# Tuning a minibinder against RimM

The surface this binder covers on RimM, a bacterial ribosome maturation factor, combines an exposed strand edge, hydrophobic patches and several acidic side chains. The 67-residue minibinder lays a short strand and its flanking loops along that edge, and its helices cover the neighbouring surface. All structures and binding outcomes here are computed predictions, not measurements.

Target sequence: MSKDETISIGRITGPHGIKGEVRLLPYGPLDDAFDWSGISLKTKKGDTPCNITGVRAHKDGYLITIAGYADRNAAEGLTGTELNVKRAALPPLEENEFYTFELVGAQVVTDDGRSLGSVTGIIVTGSNDVLEVNGPNGETLIPMIEQTILKIDIANRLITVFLMEGLETGKKG

Starting binder: MDDDFKTIRVKELGGPYPFPPLGPGLEEQLEQARARFAAATDEAEREMLTGLIIAYEKVLERRRAAQ

Here is the predicted structure of the unmutated complex.
């Protein structure tokens, strides 16, 4: 896996107030331990590292302050700008834990070699999470437990699964 | 089947990920999952089916909202 890979975490939707805060709409919830020190602004010339000097929760997102963008005109100029983080700046995950971006787009095959398609999302349920797979025969929702997820090969973007009876879409037992 | 399924956890990061197109059969799969849940006696199986049922409901709700 590339340490230079960048991940878009959200987009600035506009200025907030007159003190240089901007509204950030995250693409997914960020946990309380998220490290804001590895952030870049996605500009026309590529990713520009930035220094996030303040973060606070606000409605469904965050209010952030970025060094060098404190006046109103600078803050207004950031509207629409995406924030990226480098993979190398992300905290280590636990052994059986993955980021959504590592899984979305991976090819999914059954243990007997049949292709189910590719991962289009992960559904967070509060119980076990569920892998959403889309392919030519429709959607398959696969519980994310070790009995059904046999192997996750991030480098080859391949997930091998075992389908319990009654879990396949479009097939009746 | 174990009394305690080990889970694979996901932290949401990255996006946006577009909603997939509406697929056939999700309502039928939800009904089957609910029936299987009602008949299940194993705690680990019921917990797995709870997650699966919630996932079906969220996908169906998301798709209705996108119409």
């Amino acid at each position: 896996m590339s340490k230079d890979e960048t991940i878009s975490i959200g987009r600035i939707t506009g200025p907030h107030g007159i003190k240089g805060e901007v509204r950030l709409l995250p693409y997914g919830p960020l946990d309380d331990a998220f490290d804001w020190s590895g952030i870049s602004l996605k500009t026309k010339k590529g990713d520009t590292p930035c220094n996030i000097t303040g973060v606070r929760a606000h409605k469904d997102g965050y209010l952030i302050t970025i060094a060098g963008y404190a006046d109103r005109n600078a803050a207004e100029g950031l509207t629409g700008t995406e924030l990226n983080v480098k993979r190398a700046a992300l905290p280590p995950l636990e052994e059986n834990e993955f980021y959504t971006f590592e899984l979305v787009g991976a090819q999914v095959v059954t243990d007997d070699g049949r292709s189910l398609g590719s991962v289009t999302g992960i559904i967070v349920t509060g119980s076990n999470d569920v892998l959403e797979v889309n392919g030519p025969n429709g959607e398959t929702l696969i519980p994310m437990i070790e009995q059904t997820i046999l192997k996750i090969d991030i480098a080859n973007r391949l997930i091998t699964v075992f389908l319990m009876e009654g879990l396949e879409t479009g097939k009746k037992g | 089947m174990d009394d305690d399924f080990k889970t694979i956890r996901v932290k949401e990061l990255g996006g946006p990920y577009p909603f997939p197109p509406l697929g056939p059969g999700l309502e039928e799969q939800l009904e089957q999952a609910r029936a299987r849940f009602a008949a299940a006696t194993d705690e680990a199986e019921r917990e797995m089916l709870t997650g699966l049922i919630i996932a079906y409901e969220k996908v169906l709700e998301r798709r209705r909202a996108a119409q």

Substitutions always refer to the binder. Each candidate is built on and compared with the current lead, initially the starting binder.

## 1. I8V, E28Y, Q32H, M48E

Binder Ile8 sits in a loop against target Phe98, Met144, Ile149 and Ile152. In the binder's helices, Met48 touches target Pro143, while Glu28 and Gln32 make little or no contact.

With these substitutions, the modelled complex seems more loosely bound. No reliable binding geometry emerges, but trimming Ile8 and charging position 48 could both weaken hydrophobic packing.

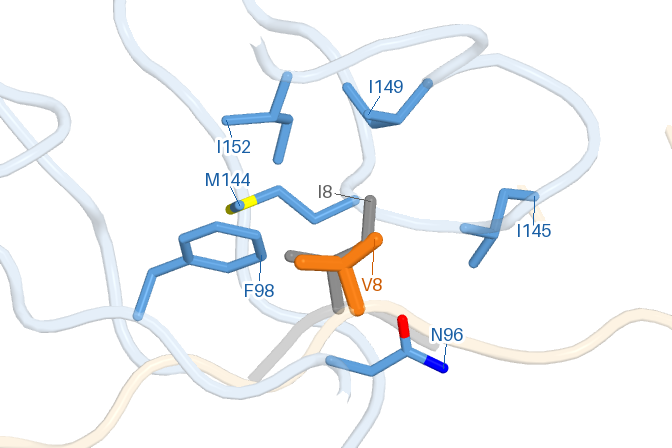
I8V, with the old side chain gray, the new one orange, and target residues including Phe98, Met144 and Ile149 blue. These views use one predicted model apiece and draw its polar contacts as dashes; the text counts only contacts that most of the models share.

## 2. L13V, G15F, E47T, R62K

Binder Leu13 nestles among target Ile9, Leu90, Tyr99 and Phe101, and nearby Gly15 grazes target Ser8 and Tyr27. The binder's Glu47 backbone bonds to target Ser127, and its Arg62 pairs with target Glu132.

Edited this way, the binder is predicted to bind less strongly. Its placement is uncertain; valine may underfill the leucine's pocket, or phenylalanine may crowd the loop.

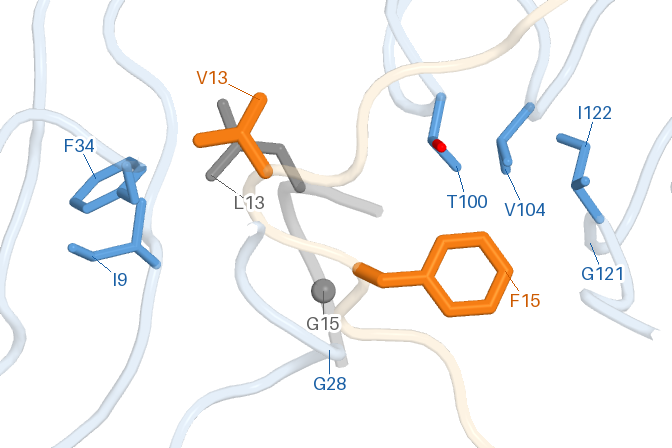
L13V and G15F near target Ile9, Phe34 and Thr100.

## 3. K11R, L13D, G15V, R63G

Binder Lys11, on the strand, forms a salt bridge with target Asp31, as binder Arg63 does with target Glu139. Binder Leu13 fills its hydrophobic pocket, with Gly15 skimming the surface.

If these go ahead, the current lead is expected to remain the better binder. There is no dependable model, though burying aspartate in a nonpolar pocket is a plausible cost.

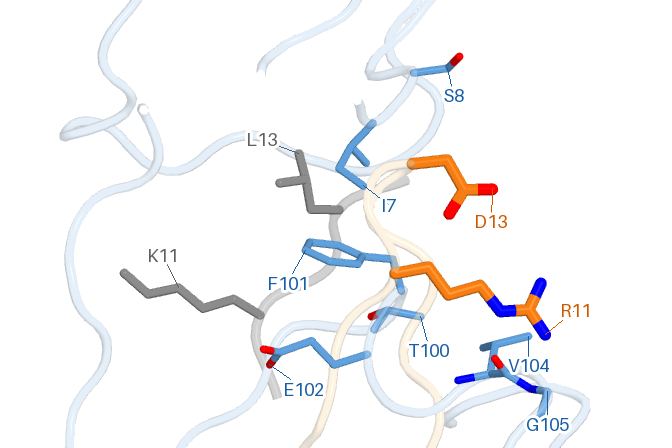
K11R and L13D laid onto the earlier design's pose, near target Ile7, Thr100 and Phe101.

## 4. R9L, P20R, G51D, K58S

Binder Arg9 pairs its backbone with target Asn96 and Phe98 and rests against Glu97. Binder Lys58 contacts target Ile123 and the Val124 backbone. Binder Pro20 and Gly51 only brush the target.

Predicted binding deteriorates, and the complex cannot be placed with confidence. Serine may lack lysine's reach, and aspartate may fit poorly where the second helix approaches the target.

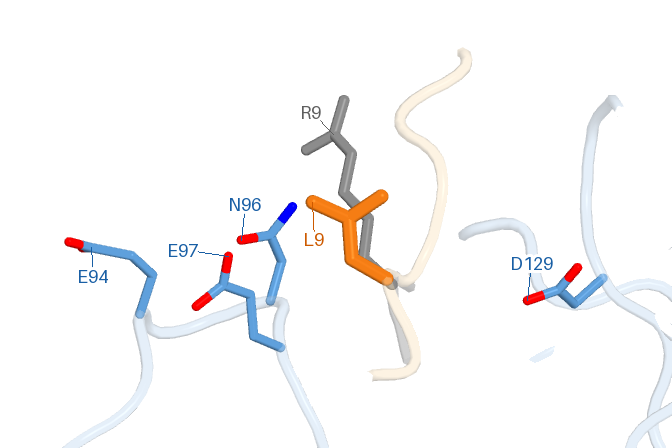
R9L beside target Glu94, Asn96 and Glu97.

## 5. F5Y, E47D, L52N, K58L

Binder Phe5 lies on target Ile145 and Gln147. Along the binder's second helix, Glu47 meets target Ser127, Leu52 covers target Leu141 and Pro143, and Lys58 lies against target Ile123.

Computationally, this candidate compares unfavorably with the current lead. Without a trustworthy structure, I can only suspect the polar asparagine facing a hydrophobic patch.

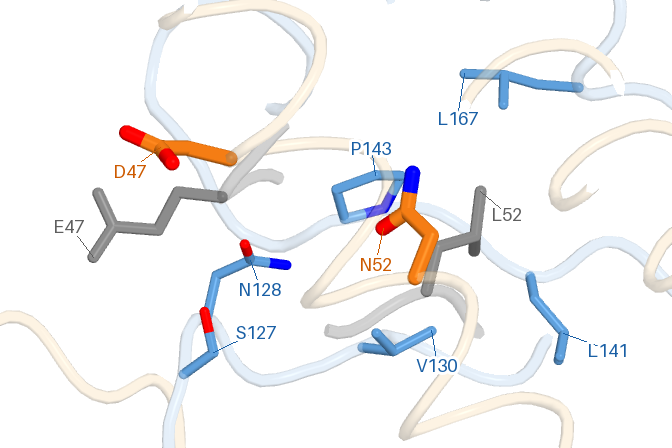
L52N and E47D laid onto the earlier design's pose, near target Ser127, Leu141 and Pro143.

## 6. Q29R

Gln29, in the binder's first helix, touches target Thr169.

My read of the prediction: probably a gain in affinity, so Q29R is carried forward. Arginine keeps that contact. Elsewhere, binder Pro20 gains target Asn134 and binder Met48 gains target Ile145, while binder Arg63 loses its salt bridge. A positive charge may suit this acidic surface, but the local contacts don't explain the gain.

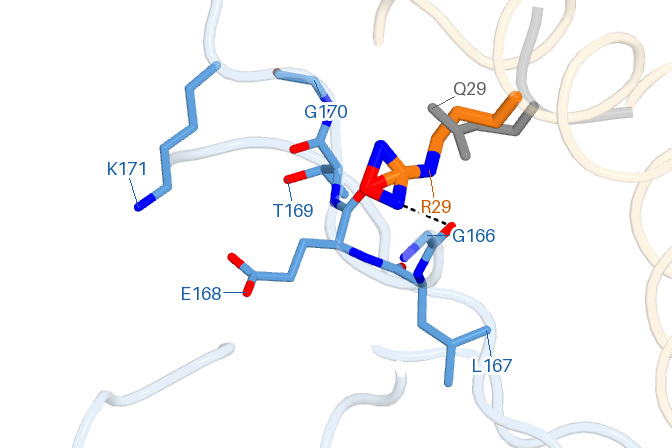
Q29R near target Glu168 and Thr169.

## 7. V10N, E12S, P20H

Val10, on the binder's strand, fits against target Thr100, Ile122 and Met144. Binder Glu12 touches target Pro29 and Val124, and binder Pro20 touches target Thr120 and Asn134.

With these substitutions, the predicted complex looks more loosely bound. Binder Asn10 hydrogen-bonds to target Thr100 but leaves Met144, and the binder's Ser12 and His20 make little or no contact. The new polar bonds apparently fail to repay the lost packing.

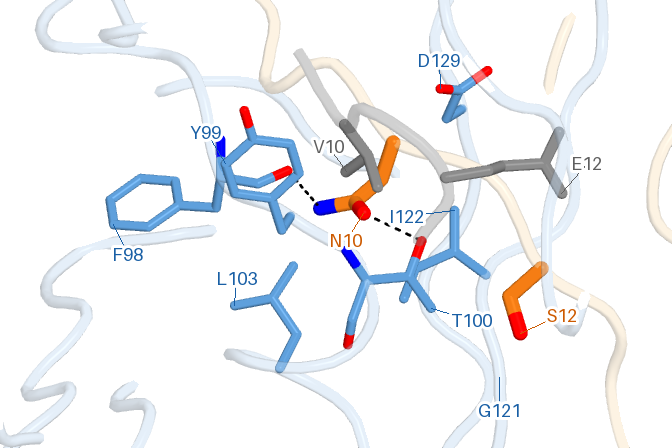
V10N and E12S near target Phe98, Thr100 and Ile122.

## 8. F5L, V10T

Binder Phe5 rests on target Ile145 and Gln147, and binder Val10 on target Thr100, Ile122 and Met144.

With this pair, the binder is expected to bind more strongly, and it becomes the current lead. Binder Leu5 retains target Ile145. Binder Thr10 retains target Ile122 and Met144 and adds a hydrogen bond to Asp129. Unlike asparagine, threonine preserves valine's branched shape, which may help, though neither substitution is tested alone.

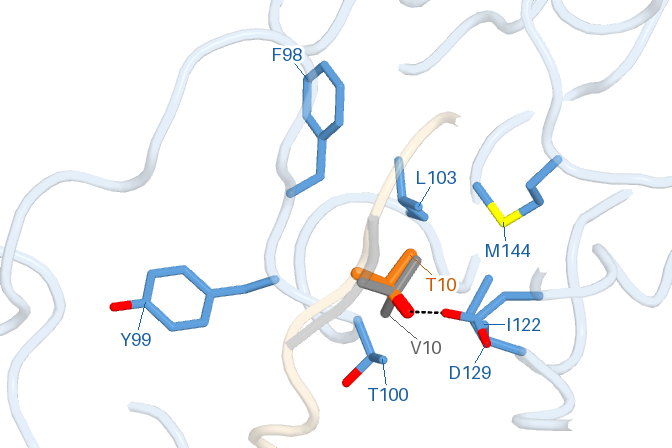
V10T among target Ile122, Asp129 and Met144.

## 9. E12Q, G25D

Binder Glu12 contacts target Pro29 and Thr100. Gly25, in the binder's first helix, has no consistent partner.

The current lead is predicted to stay the better binder. Binder Gln12 keeps only target Pro29, binder Asp25 bonds to the backbone of target Gly170, and binder Leu26 loses target Glu139. Replacing the glycine may shift the start of the helix.

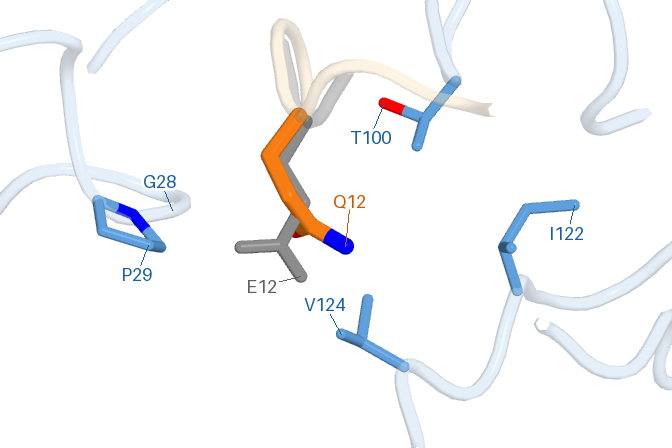
E12Q near target Pro29 and Thr100.

## 10. E12Q, L13I, L60I

Binder Glu12 touches target Pro29 and Thr100. Binder Leu13 fills its pocket and pairs its backbone with target Phe101, while binder Leu60 makes no lasting contact.

Modelled binding deteriorates. Binder Gln12 keeps its partners and Ile60 gains none, but binder Ile13 trades target Ile9 for Ile7 and loses the Phe101 backbone bond. Branching next to the backbone may distort this loop.

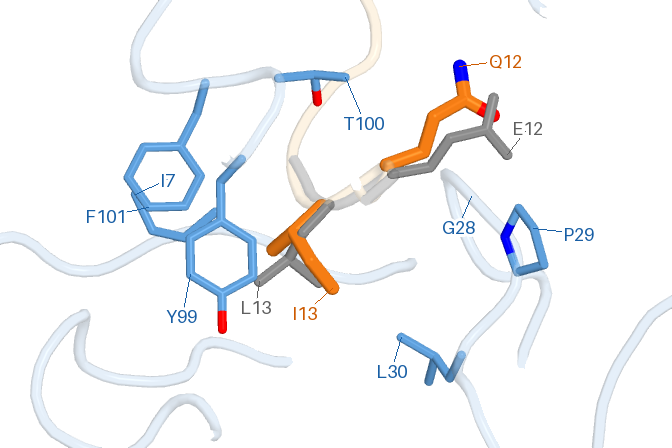
L13I and E12Q near target Ile7, Pro29, Tyr99 and Phe101.

## 11. L22N

Binder Leu22, in the loop before the first helix, leans on target Glu139.

Computationally, this candidate binds comparably to the current lead, which stays in place. Asparagine hardly reaches target Glu139, suggesting that the leucine's contact contributes little.

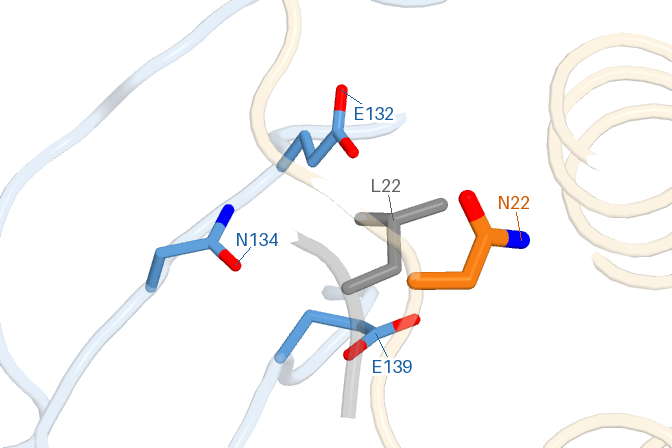
L22N near target Glu132, Asn134 and Glu139.

## 12. E12A, E47D, G51M

Binder Glu12 contacts target Pro29 and Thr100, and the binder's Glu47 backbone bonds to target Ser127. Binder Gly51 lightly touches target Thr125, Ser127, Asn128 and Val130.

My read here: probably a large loss in predicted affinity. No convincing complex forms. Methionine may prop the helix away from a surface that glycine lets it approach, although the other changes could contribute.

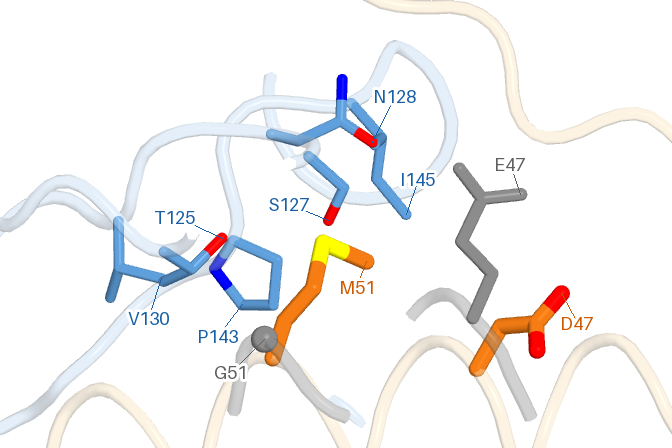
G51M and E47D near target Thr125, Ser127 and Val130.

## 13. L13I

Binder Leu13 contacts target Ile9, Leu90, Tyr99 and Phe101, with backbone hydrogen bonds to Thr100 and Phe101.

With L13I alone, the modelled complex seems far more loosely bound and has no reliable geometry. Since the side chains are isomers, shape probably matters more than hydrophobicity. Why candidate 10 suffers less with the same substitution is unclear.

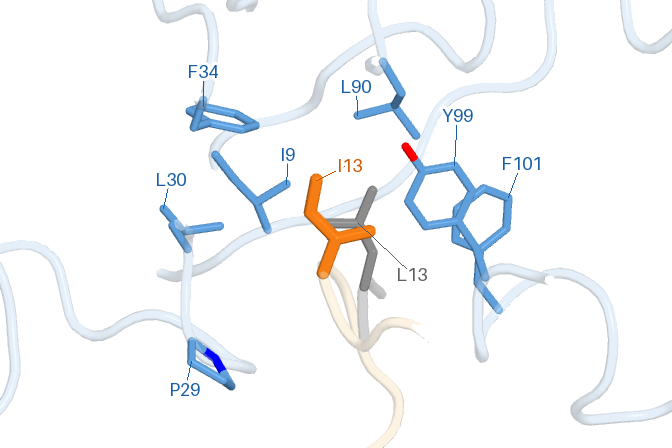
L13I among target Ile9, Leu90, Tyr99 and Phe101.

## 14. I8A, L26I, K58R

Binder Ile8 now contacts target Asn96, Phe98, Met144, Ile145 and Ile149. Binder Leu26 touches target Glu139, and binder Lys58 meets target Ile123 and Val124.

So edited, the binder is predicted to bind much less strongly. The new contacts cannot be read reliably, but alanine would probably leave a gap in the hydrophobic site around position 8.

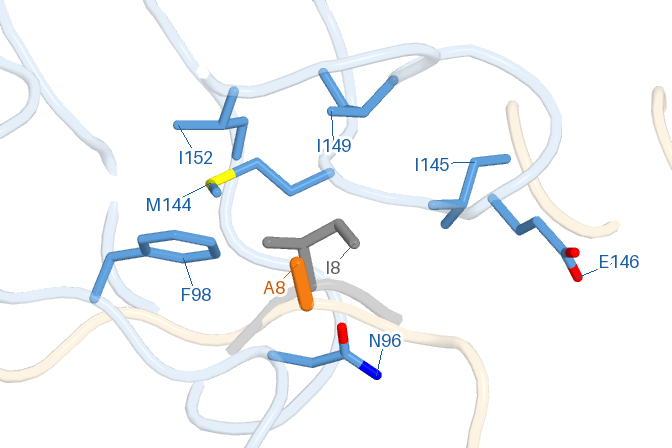
I8A near target Phe98, Met144 and Ile149.

## 15. I8L, E12A, L52T

Binder Ile8 occupies the site at target Phe98 and Met144. Binder Glu12 touches target Pro29 and Thr100, and binder Leu52 covers target Leu141 and Pro143.

If these go ahead, the current lead is expected to be the better binder by far. The candidate finds no secure placement. Reshaping both hydrophobic contacts may be responsible, but E12A, shared with candidate 12, cannot be cleared.

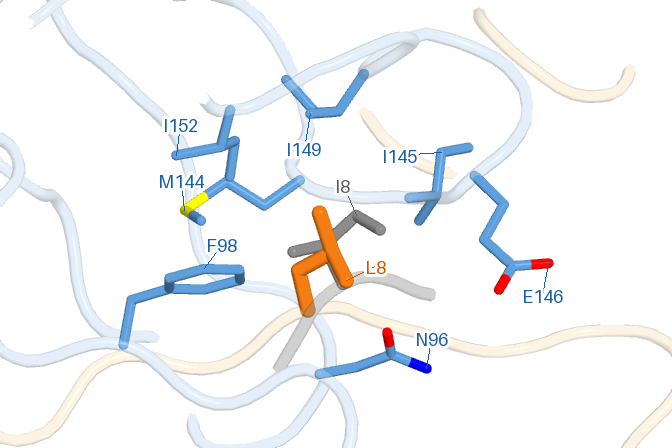
I8L near target Phe98, Met144 and Ile152.

## 16. K6I, T7Q, G23D, R36M

Binder Lys6 pairs its backbone with target Glu146, and binder Thr7 grazes target Asn128 and its surroundings. The binder's Gly23 backbone bonds to target Glu139, and its Arg36 to the backbone of target Glu165.

Predicted binding improves, making this the current lead. Binder Ile6 keeps the backbone bond, Gln7 settles against target Asn128, Asp23 bonds to the target's Glu139 backbone, and Met36 lies on target Gly166 and Leu167. Binder Arg63 now bridges target Glu132 and Glu139, while binder Arg62 loses its salt bridge. Broader packing may explain the gain, but no single change can be credited.

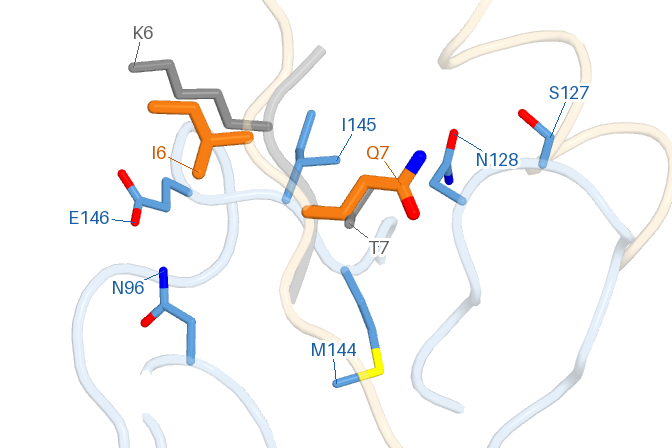
T7Q and K6I near target Asn128, Met144 and Glu146.

## 17. I6K, E12Q, R62K

Binder Ile6 contacts target Glu146, binder Glu12 touches target Pro29 and Thr100, and binder Arg62 now lacks a steady partner.

Computationally, this candidate compares favorably with the current lead and replaces it. The restored binder Lys6 keeps the same contacts, Gln12 only brushes the target, and Lys62 stays free. Binder Ile8 gains target Ile152, while binder Arg9 loses a salt bridge to target Glu94. These shifts don't clearly explain the improvement.

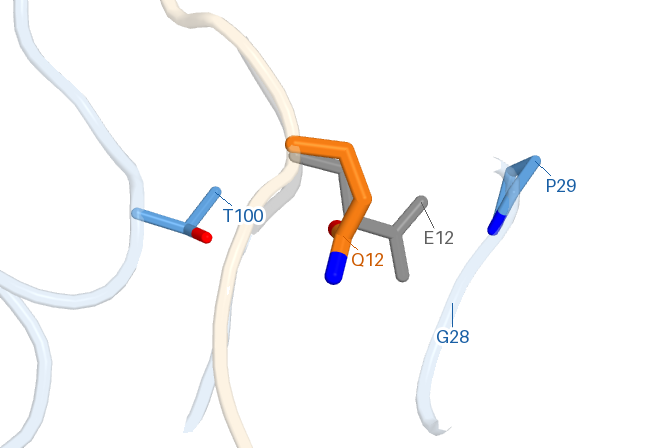
E12Q beside target Gly28, Pro29 and Thr100.

## 18. L52V

Leu52, in the binder's second helix, covers target Leu141, Pro143 and Leu167.

My read of the model: probably a large loss in affinity. Valine retains only target Pro143, and appears too short to span the patch. The binder's Ile8, Arg9 and Gly15 also lose contacts, suggesting that the disturbance spreads.

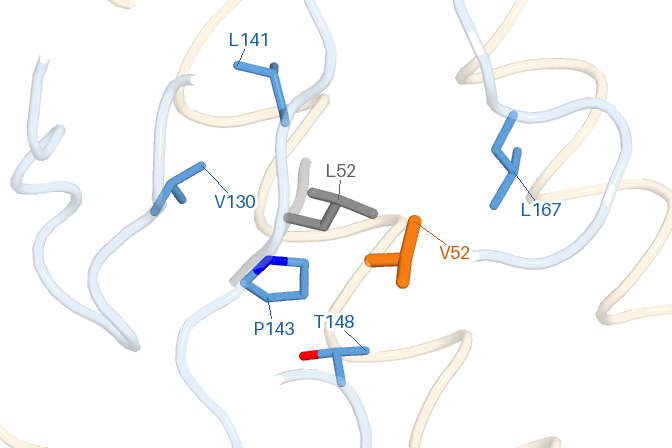
L52V near target Leu141, Pro143 and Leu167.

## What RimM wants from a binder

Candidate 17 is the best overall, predicted to bind far better than the start. It carries F5L, T7Q, V10T, E12Q, G23D, Q29R, R36M and R62K.

Final binder: MDDDLKQIRTKQLGGPYPFPPLDPGLEERLEQARAMFAAATDEAEREMLTGLIIAYEKVLEKRRAAQ

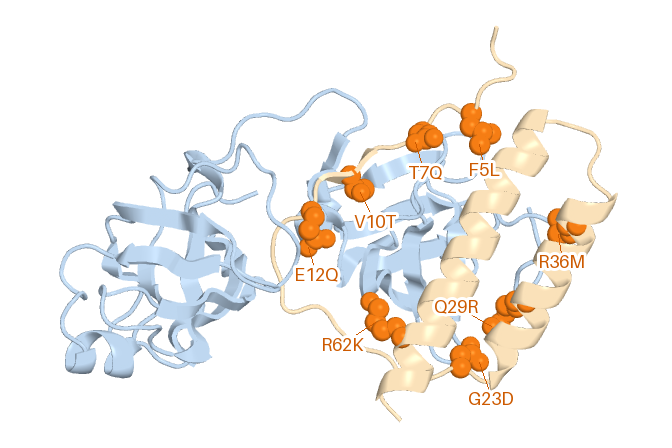
The final complex, with the target pale blue, the binder pale orange and side chains that differ from the start as orange spheres.

The predictions favor a binder strand, positions 9 to 11, paired backbone to backbone with target Asn96, Phe98 and Thr100 and supported by well-fitted hydrophobic side chains. The clearest preferences are leucine at binder position 13, against target Ile9, Leu90, Tyr99 and Phe101, and leucine at 52, across target Leu141, Pro143 and Leu167. At each, a conservative substitution alone causes a large predicted loss. Binder Ile8 also looks worth keeping, though it only changes alongside other residues.

At binder position 10, the models suit a small branched side chain, with threonine adding a bond to target Asp129. Arginine is favored at 29. The binder's Lys11 and Arg63 complement target acids, and its Gln7, Asp23 and Met36 are supported as a group. Binder positions 6, 22 and 62 appear more tolerant.

The predictions argue against shortening either key leucine or branching it near the backbone. More tentatively, they disfavor polar residues on the hydrophobic patches and larger side chains in place of binder Gly15 or Gly51.